# Fitting a minibinder to a phosphate-binding enzyme

A surface rich in lysine and arginine poses a chemical problem: its charges are comfortable in water, and a binder that covers them must replace the interactions it takes away. Our target, diphosphoinositol polyphosphate phosphohydrolase 1, has such a surface and acts on highly phosphorylated substrates. All structures and binding outcomes here are computational predictions, not assay results.

Target sequence: MMKLKSNQTRTYDGDGYKKRAACLCFRSESEEEVLLVSSSRHPDRWIVPGGGMEPEEEPSVAAVREVCEEAGVKGTLGRLVGIFENQERKHRTYVYVLIVTEVLEDWEDSVNIGRKREWFKIEDAIKVLQCHKPVQASYFETLRQGYPANNGTPVVPTTYSSSVSGIR

Starting minibinder, 86 residues: EDEIFEKFLELNISVEELKEMVLYVISFNLDPEVVEKLEEVLASVKTPEDVQENKKRLVALMFQYGDDDDVYKAFRLFAKELLEQQ

Predicted starting complex, target first:
């Protein structure tokens, strides 16, 4: 008998963008190391843990649920970093800080698909994300002193930041 | 590298099993374009003769859209479950 995963339904904004939530899962309050997980298709590539929001689910609740499922961590939910769009994929992602307080060993995606996790210094996280996940690399832009927060601007930027925002 | 999908393509499965796979994959939070194509597969599978063609369509959809982590995970999990039932 085939085992079915619990029913998930689609959630989208009024303009048709898929609603997602994710966390920057920091090892400590210093926010110097972040947890990334391997891509399910390309296990030699890294991604920020996150996924689609369920119906009527608050973005903060979805972010915590997704990182528990994909990265096997729990923690103290912090600030909203921003809302980031991937125009090519038509995703809109709420990104939160999470300060990790608990690391589970046999978490859902490890057991089910062999998903890996690893701590990265922020500069290294940006580097490993840049080639295949440049919007995710941009989640880290507000961690740098002196830059305007990308998350405080309209969801579709009209002015490029030449040094910290990618075109994607 | 996607050896699991090569094994899936060789597996003899029923109309019902293929439909269960499609429904399982749809249950993930997927892009509307992927869901629409999966519903077309569901509508096309009526007899055992339709099964192999539509298995190939599912694998093609996985390769086309599988850079989306949710899409790839859904296809891989179901293929793994079917193979483990051998």
């Amino acid at each position: 008998m085939m085992k079915l995963k619990s029913n998930q339904t689609r959630t989208y904004d009024g303009d048709g963008y898929k609603k997602r939530a994710a966390c920057l899962c920091f090892r400590s309050e210093s926010e110097e190391e972040v947890l990334l997980v391997s891509s399910s298709r390309h296990p030699d590539r890294w991604i920020v843990p996150g996924g689609g929001m369920e119906p009527e689910e608050e973005p903060s609740v979805a972010a915590v649920r997704e990182v528990c499922e994909e990265a096997g961590v729990k923690g103290t939910l912090g600030r909203l970093v921003g809302i980031f769009e991937n125009q090519e994929r038509k995703h809109r992602t709420y990104v939160y800080v999470l300060i990790v307080t608990e690391v589970l060993e046999d978490w859902e995606d490890s057991v089910n698909i062999g998903r890996k996790r690893e701590w990265f210094k922020i500069e290294d996280a940006i580097k490993v994300l840049q080639c295949h996940k440049p919007v995710q690399a941009s989640y880290f832009e507000t961690l740098r002193q002196g830059y305007p927060a990308n998350n405080g601007t309209p969801v579709v930027p009209t002015t490029y930041s030449s040094s910290v925002s990618g075109i994607r | 590298e996607d050896e699991i999908f090569e094994k899936f393509l060789e597996l003899n499965i029923s109309v019902e099993e293929l439909k269960e796979m499609v429904l399982y994959v749809i249950s993930f939070n997927l892009d509307p374009e992927v869901v629409e194509k999966l519903e077309e597969v569901l509508a096309s599978v009526k007899t055992p003769e339709d099964v192999q063609e539509n298995k190939k369509r599912l694998v093609a959809l996985m390769f086309q859209y599988g850079d989306d982590d949710d899409v790839y995970k859904a296809f891989r999990l179901f293929a793994k479950e079917l193979l483990e039932q051998q």

Each step mutates the running best, initially this starting design, and is compared with it.

## Step 1: D to E at position 2, Y to R at position 72

The predicted binding outlook for this pair is strongly negative. Beforehand, binder D2 has no stable partner, while Y72 rests against target S40 and R41. Afterward, the complex cannot be modelled reliably. An arginine beside target R41 may be repelled, but the two mutations cannot be judged separately.

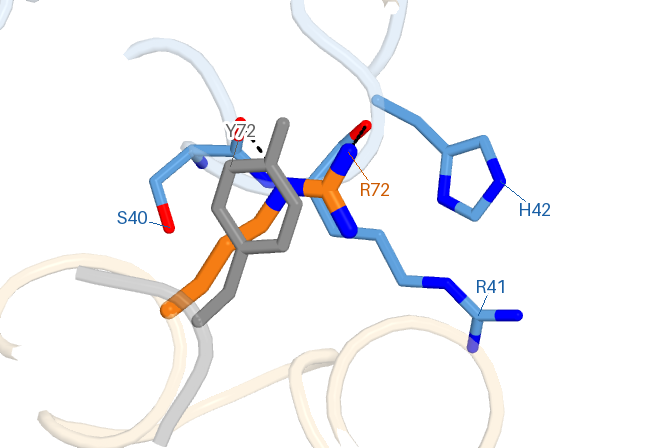
Y to R at position 72 near target S40, R41 and H42, with the old side chain gray, the new one orange and target residues blue. In every panel, a dashed line is a polar contact in that particular model; the text goes by what most predictions agree on, which may be fewer bonds.

## Step 2: F to D at position 28

This mutation is predicted to weaken binding. Binder F28 sits in a loop with no lasting target contact, yet the aspartate variant has no dependable placement. Contacts do not explain this; perhaps the ring helps shape the loop.

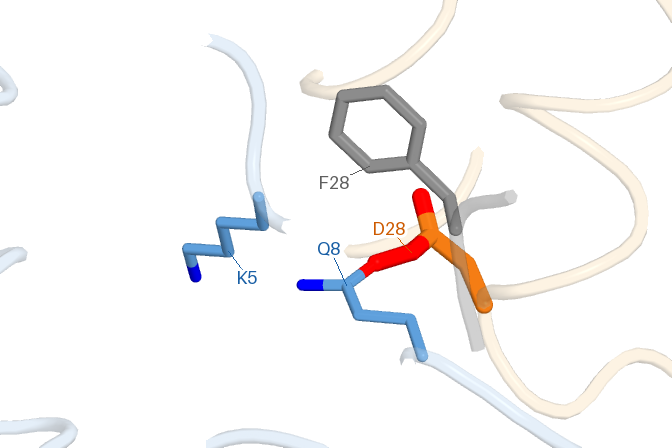
F to D at position 28, with target K5 and Q8.

## Step 3: E to P at position 1

In terms of predicted binding, this mutation is an improvement over the running best. The glutamate at the binder's tip only grazes target R41. Proline lies against target P43, and binder D2 gains a salt bridge to R41. A compact nonpolar ring plausibly suits the target's own proline. The mutation is carried forward.

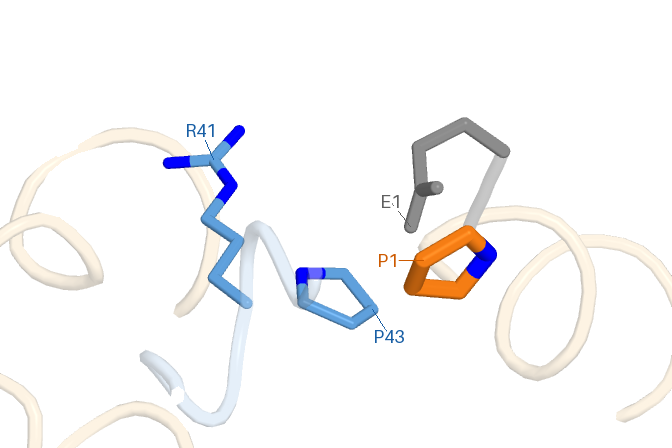
E to P at position 1 near target R41 and P43, with the old binder overlaid on the new pose.

## Step 4: D to W at position 2, Y to W at position 72

The prediction for two tryptophans: a much worse binder. They replace the aspartate that pairs with target R41 and the tyrosine lying on S40 and R41, and no convincing complex emerges. Lost charge, added bulk or both could be responsible.

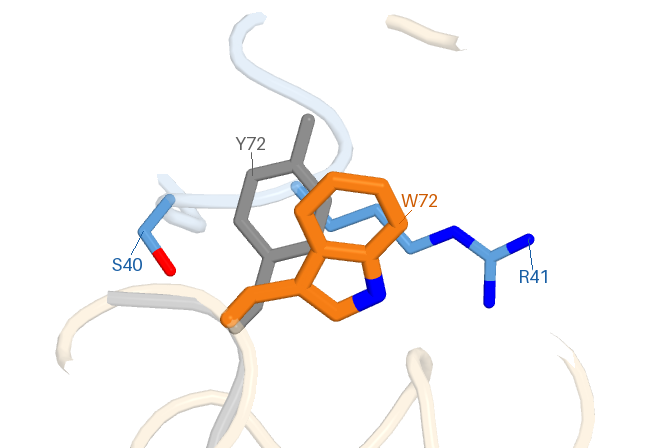
Y to W at position 72, with target S40 and R41.

## Step 5: N to G at position 29

Within the binding region, this mutation is predicted to strongly disfavor binding. Binder N29 hydrogen bonds to target K18 through its backbone, while the glycine variant cannot be placed with confidence. Glycine could make the same bond, so the cost may come from a more flexible loop.

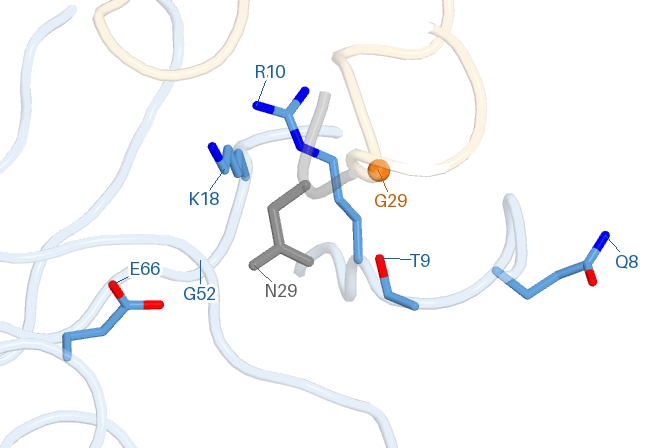
N to G at position 29, with target residues including R10, K18 and G52.

## Step 6: D to Y at position 67

The computed outlook for this mutation is sharply negative. Binder D67, in the loop before the last helix, forms a salt bridge with target R41. With tyrosine, the bound arrangement is uncertain. A bulky neutral ring is probably a poor substitute for a small acid facing arginine.

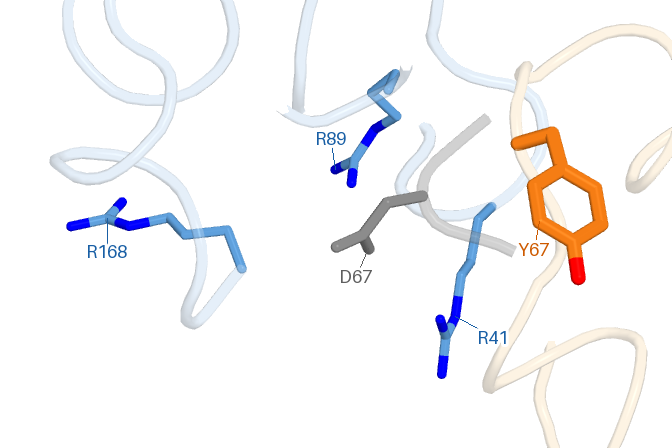
D to Y at position 67, overlaid on the earlier pose, with target R41, R89 and R168.

## Step 7: N to Y at position 29, Y to T at position 72

Together, these mutations are expected to weaken binding greatly. They alter both the loop that bonds to target K18 and the helix position covering target S40 and R41, leaving no trustworthy model of the complex. Crowding in the loop and loss of the ring at position 72 are both plausible causes.

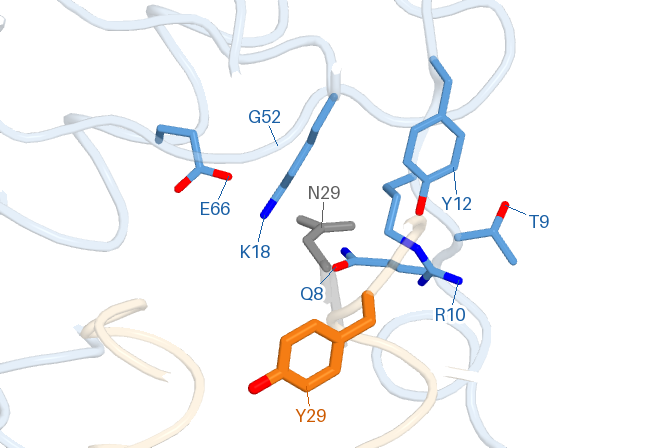
N to Y at position 29, overlaid on the earlier pose, with target residues including Y12, K18 and G52.

## Step 8: F to D at position 28, L to V at position 77

For predicted binding, this pair falls far behind the running best. Binder F28 only brushes target Q8, while L77 sits against target N112 and I113. The variant has no reliable bound structure. Valine may shorten a useful nonpolar reach, but the aspartate was already unfavorable alone, so valine's share is unclear.

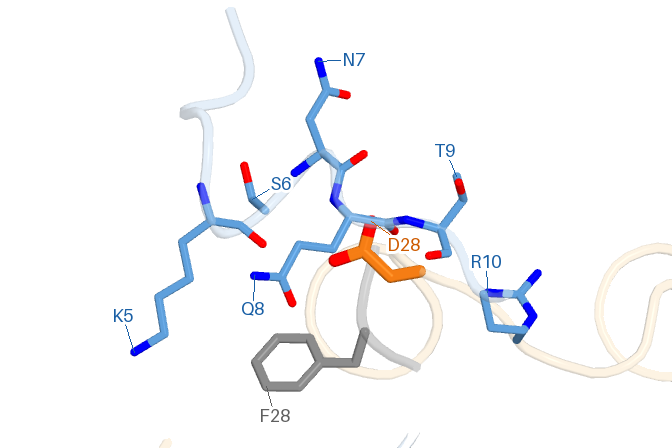
F to D at position 28, overlaid on the earlier pose, with target K5 through R10.

## Step 9: V to T at position 71, F to A at position 78

The modelled result of this pair: a better binder. Neither binder position holds a steady contact in the running best. Afterward, T71 still has none and A78 merely skims target M2.

Elsewhere, binder M21, Y24 and E81 close around M2, although the salt bridge from binder D2 to target R41 disappears. Removing the phenyl ring may make room for the target's methionine, but neither mutation is tested alone. Both are carried forward.

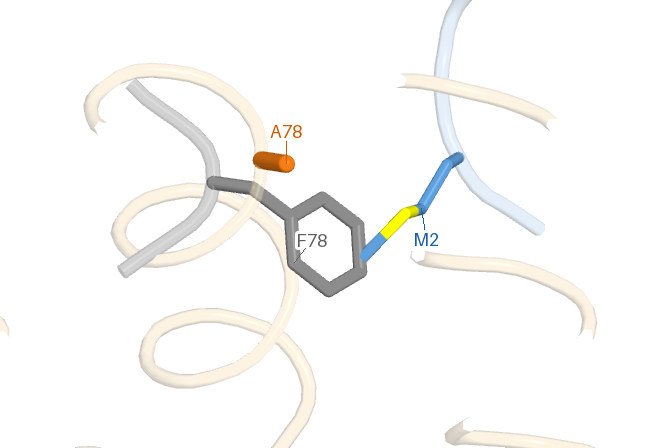
F to A at position 78, with target M2.

## Step 10: R to Y at position 76

This mutation in the binder's last helix is predicted to favor binding. Arginine hardly reaches target N112 and I113, whereas tyrosine settles against I113. An aromatic face probably suits that nonpolar side chain better than a charged group does. Binder P1 also picks up packing with target R41 and P43, and D2 regains its salt bridge. The tyrosine is kept.

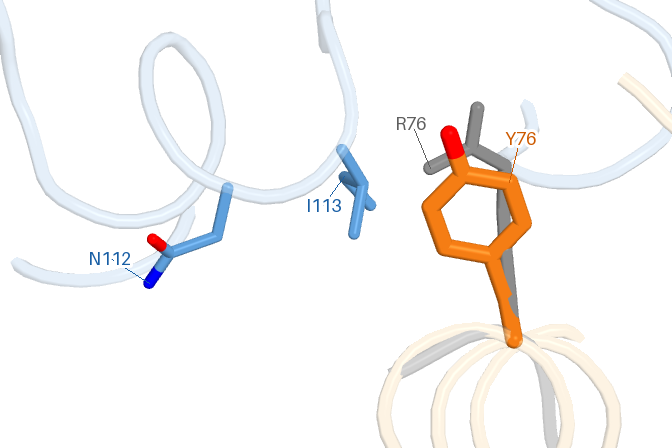
R to Y at position 76, with target N112 and I113.

## Step 11: E to K at position 39

The predicted outlook for this charge reversal is neutral. Neither side chain holds on to the target, which may explain the indifference. Binder Q85 gains packing on target M1, while binder N29 loses it on target G52. The running best stays as it is.

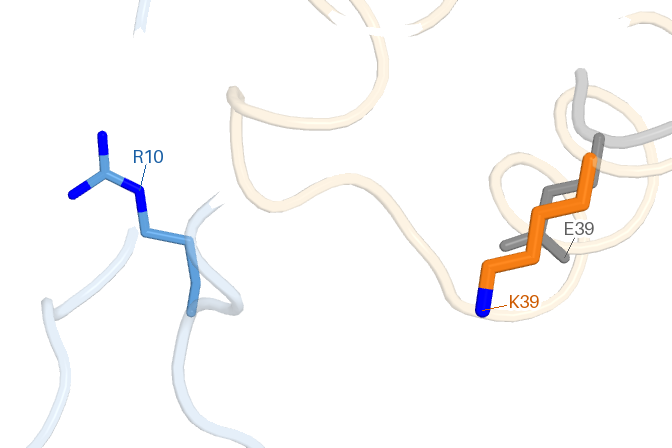
E to K at position 39, with target R10.

## Step 12: D to N at position 69

This mutation weakens predicted binding severely. Binder D69 forms a salt bridge with target R115, touches I47, and hydrogen bonds with S40 through side-chain and backbone atoms. Asparagine still touches I47 and hydrogen bonds to S40 and R115, but loses the salt bridge and the bonds involving either backbone.

Salt bridges from binder D31 to target R89 and binder D70 to target R20 also vanish, and binder F63 replaces P1 against target R41. Aspartate seems to organize a wider network, despite lying near the like charge of target E70.

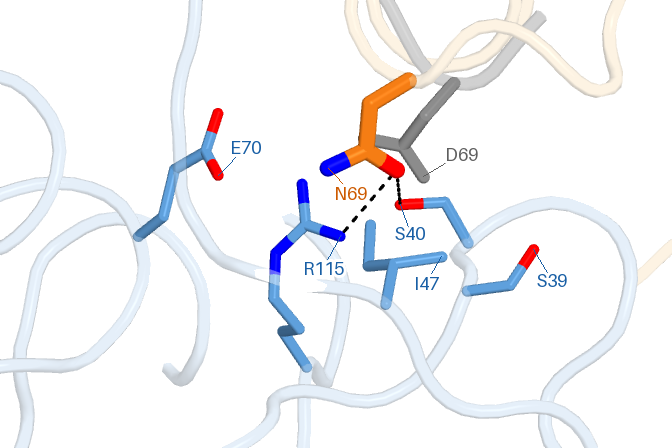
D to N at position 69, with target S39, S40, I47, E70 and R115.

## Step 13: Y to A at position 24

In terms of computed binding, this mutation is neither a gain nor a loss. Binder Y24 lies against target M2 and K3, while alanine makes no lasting contact. Packing from binder N29 and E81 is lost too. The contacts do not explain why this costs so little. The running best retains tyrosine.

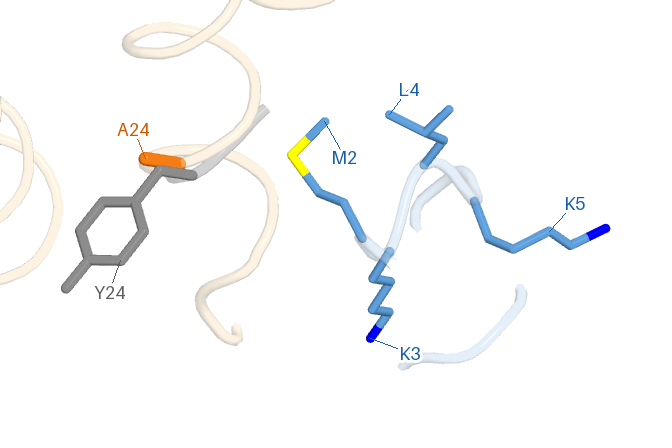
Y to A at position 24, with target M2, K3, L4 and K5.

## Step 14: D to E at position 69, Q to E at position 85

The forecast for two glutamates: a far worse binder. Binder E69 keeps the salt bridge to target R115 and adds contacts with S39, but its backbone no longer bonds to S40. The bridges to target R89 from binder D31 and to R20 from D70 break again.

Binder position 85 goes from glancing contact to a hydrogen bond with the backbone of target M1. The longer acid at 69 may displace the helix, though the pairing leaves the cause open.

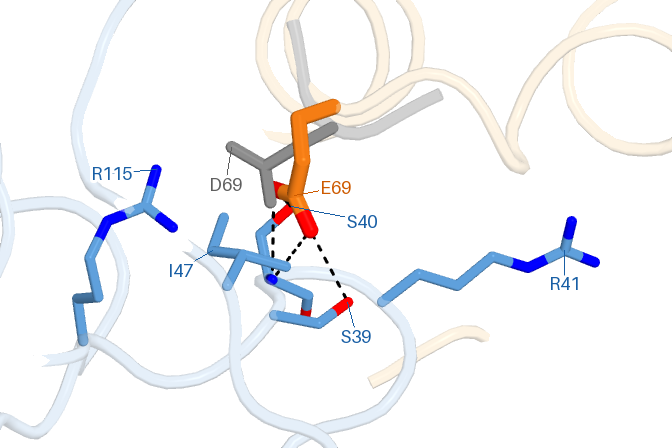
D to E at position 69, with target S39, S40, R41, I47 and R115.

## Step 15: D to Q at position 69, Y to Q at position 72

These mutations within the binding region heavily disfavor binding in the prediction. Both original residues engage target S40, and without them no credible complex is found. Losing the charge facing target R115, the ring against R41, or both may be the reason.

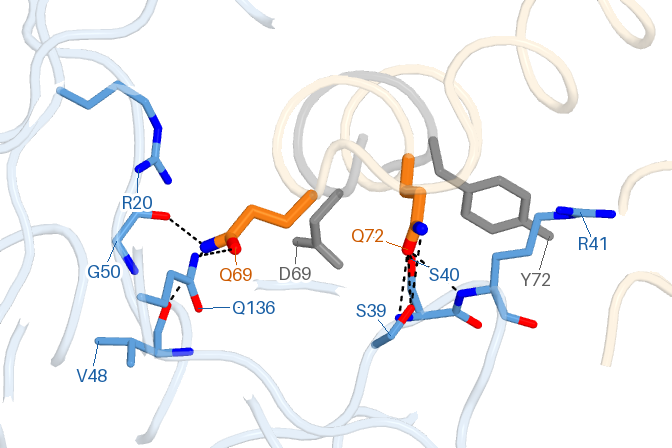
D to Q at position 69 and Y to Q at position 72, with target residues including R20, S40 and R41.

## Step 16: Q to M at position 85

The expected binding outlook here is neutral. Methionine rests on target M1 and M2, which glutamine scarcely reaches, while binder D31 loses its salt bridge to target R89. These changes may cancel, or both may matter little. The mutation is not kept.

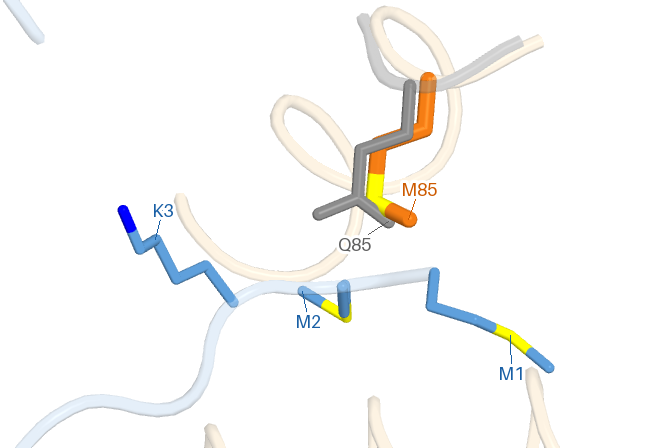
Q to M at position 85, with target M1, M2 and K3.

## Step 17: N to H at position 29

This mutation leaves predicted binding essentially unchanged. Histidine preserves the backbone hydrogen bond to target K18 and the packing on G52. It gives up asparagine's packing on K18 and bond to the M53 backbone, and touches target E54 instead. Either residue apparently supports the binder's loop, and asparagine stays.

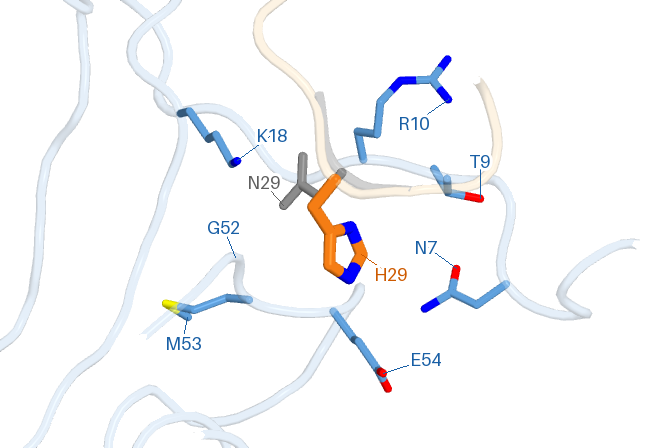
N to H at position 29, with target residues including K18, G52, M53 and E54.

## The overall best

The design from step 10 is the overall best, with predicted binding far better than the start and a confidently modelled interface. It carries E to P at position 1, V to T at position 71, R to Y at position 76 and F to A at position 78.

Final sequence: PDEIFEKFLELNISVEELKEMVLYVISFNLDPEVVEKLEEVLASVKTPEDVQENKKRLVALMFQYGDDDDTYKAFYLAAKELLEQQ

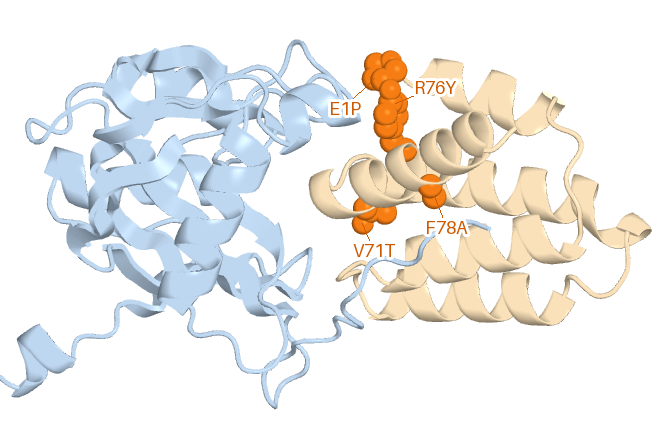
The final complex, with the target pale blue, the binder pale orange and side chains that differ from the start as orange spheres.

## What this target wants from a binder

The predictions favor short, precisely placed acids: binder D67 facing target R41, and binder D69 between target S40 and R115. Binder D68 and D70 add salt bridges, although neither is varied here.

Around those charges, the models favor packing: binder P1 on target P43, and binder Y76 alongside L77 on target I113. Tyrosine at 72 looks worth preserving, though every replacement comes with a second mutation. Threonine at 71 and alanine at 78 are favored as a pair, possibly by letting target M2 settle in.

The binder's loop is predicted to do well with phenylalanine at 28 and asparagine or histidine at 29, while positions 24, 39 and 85 tolerate the substitutions tried. The predictions argue against aspartate at 28, glycine at 29, a bulky neutral ring at 67, and neutralizing, or probably lengthening, the acid at 69.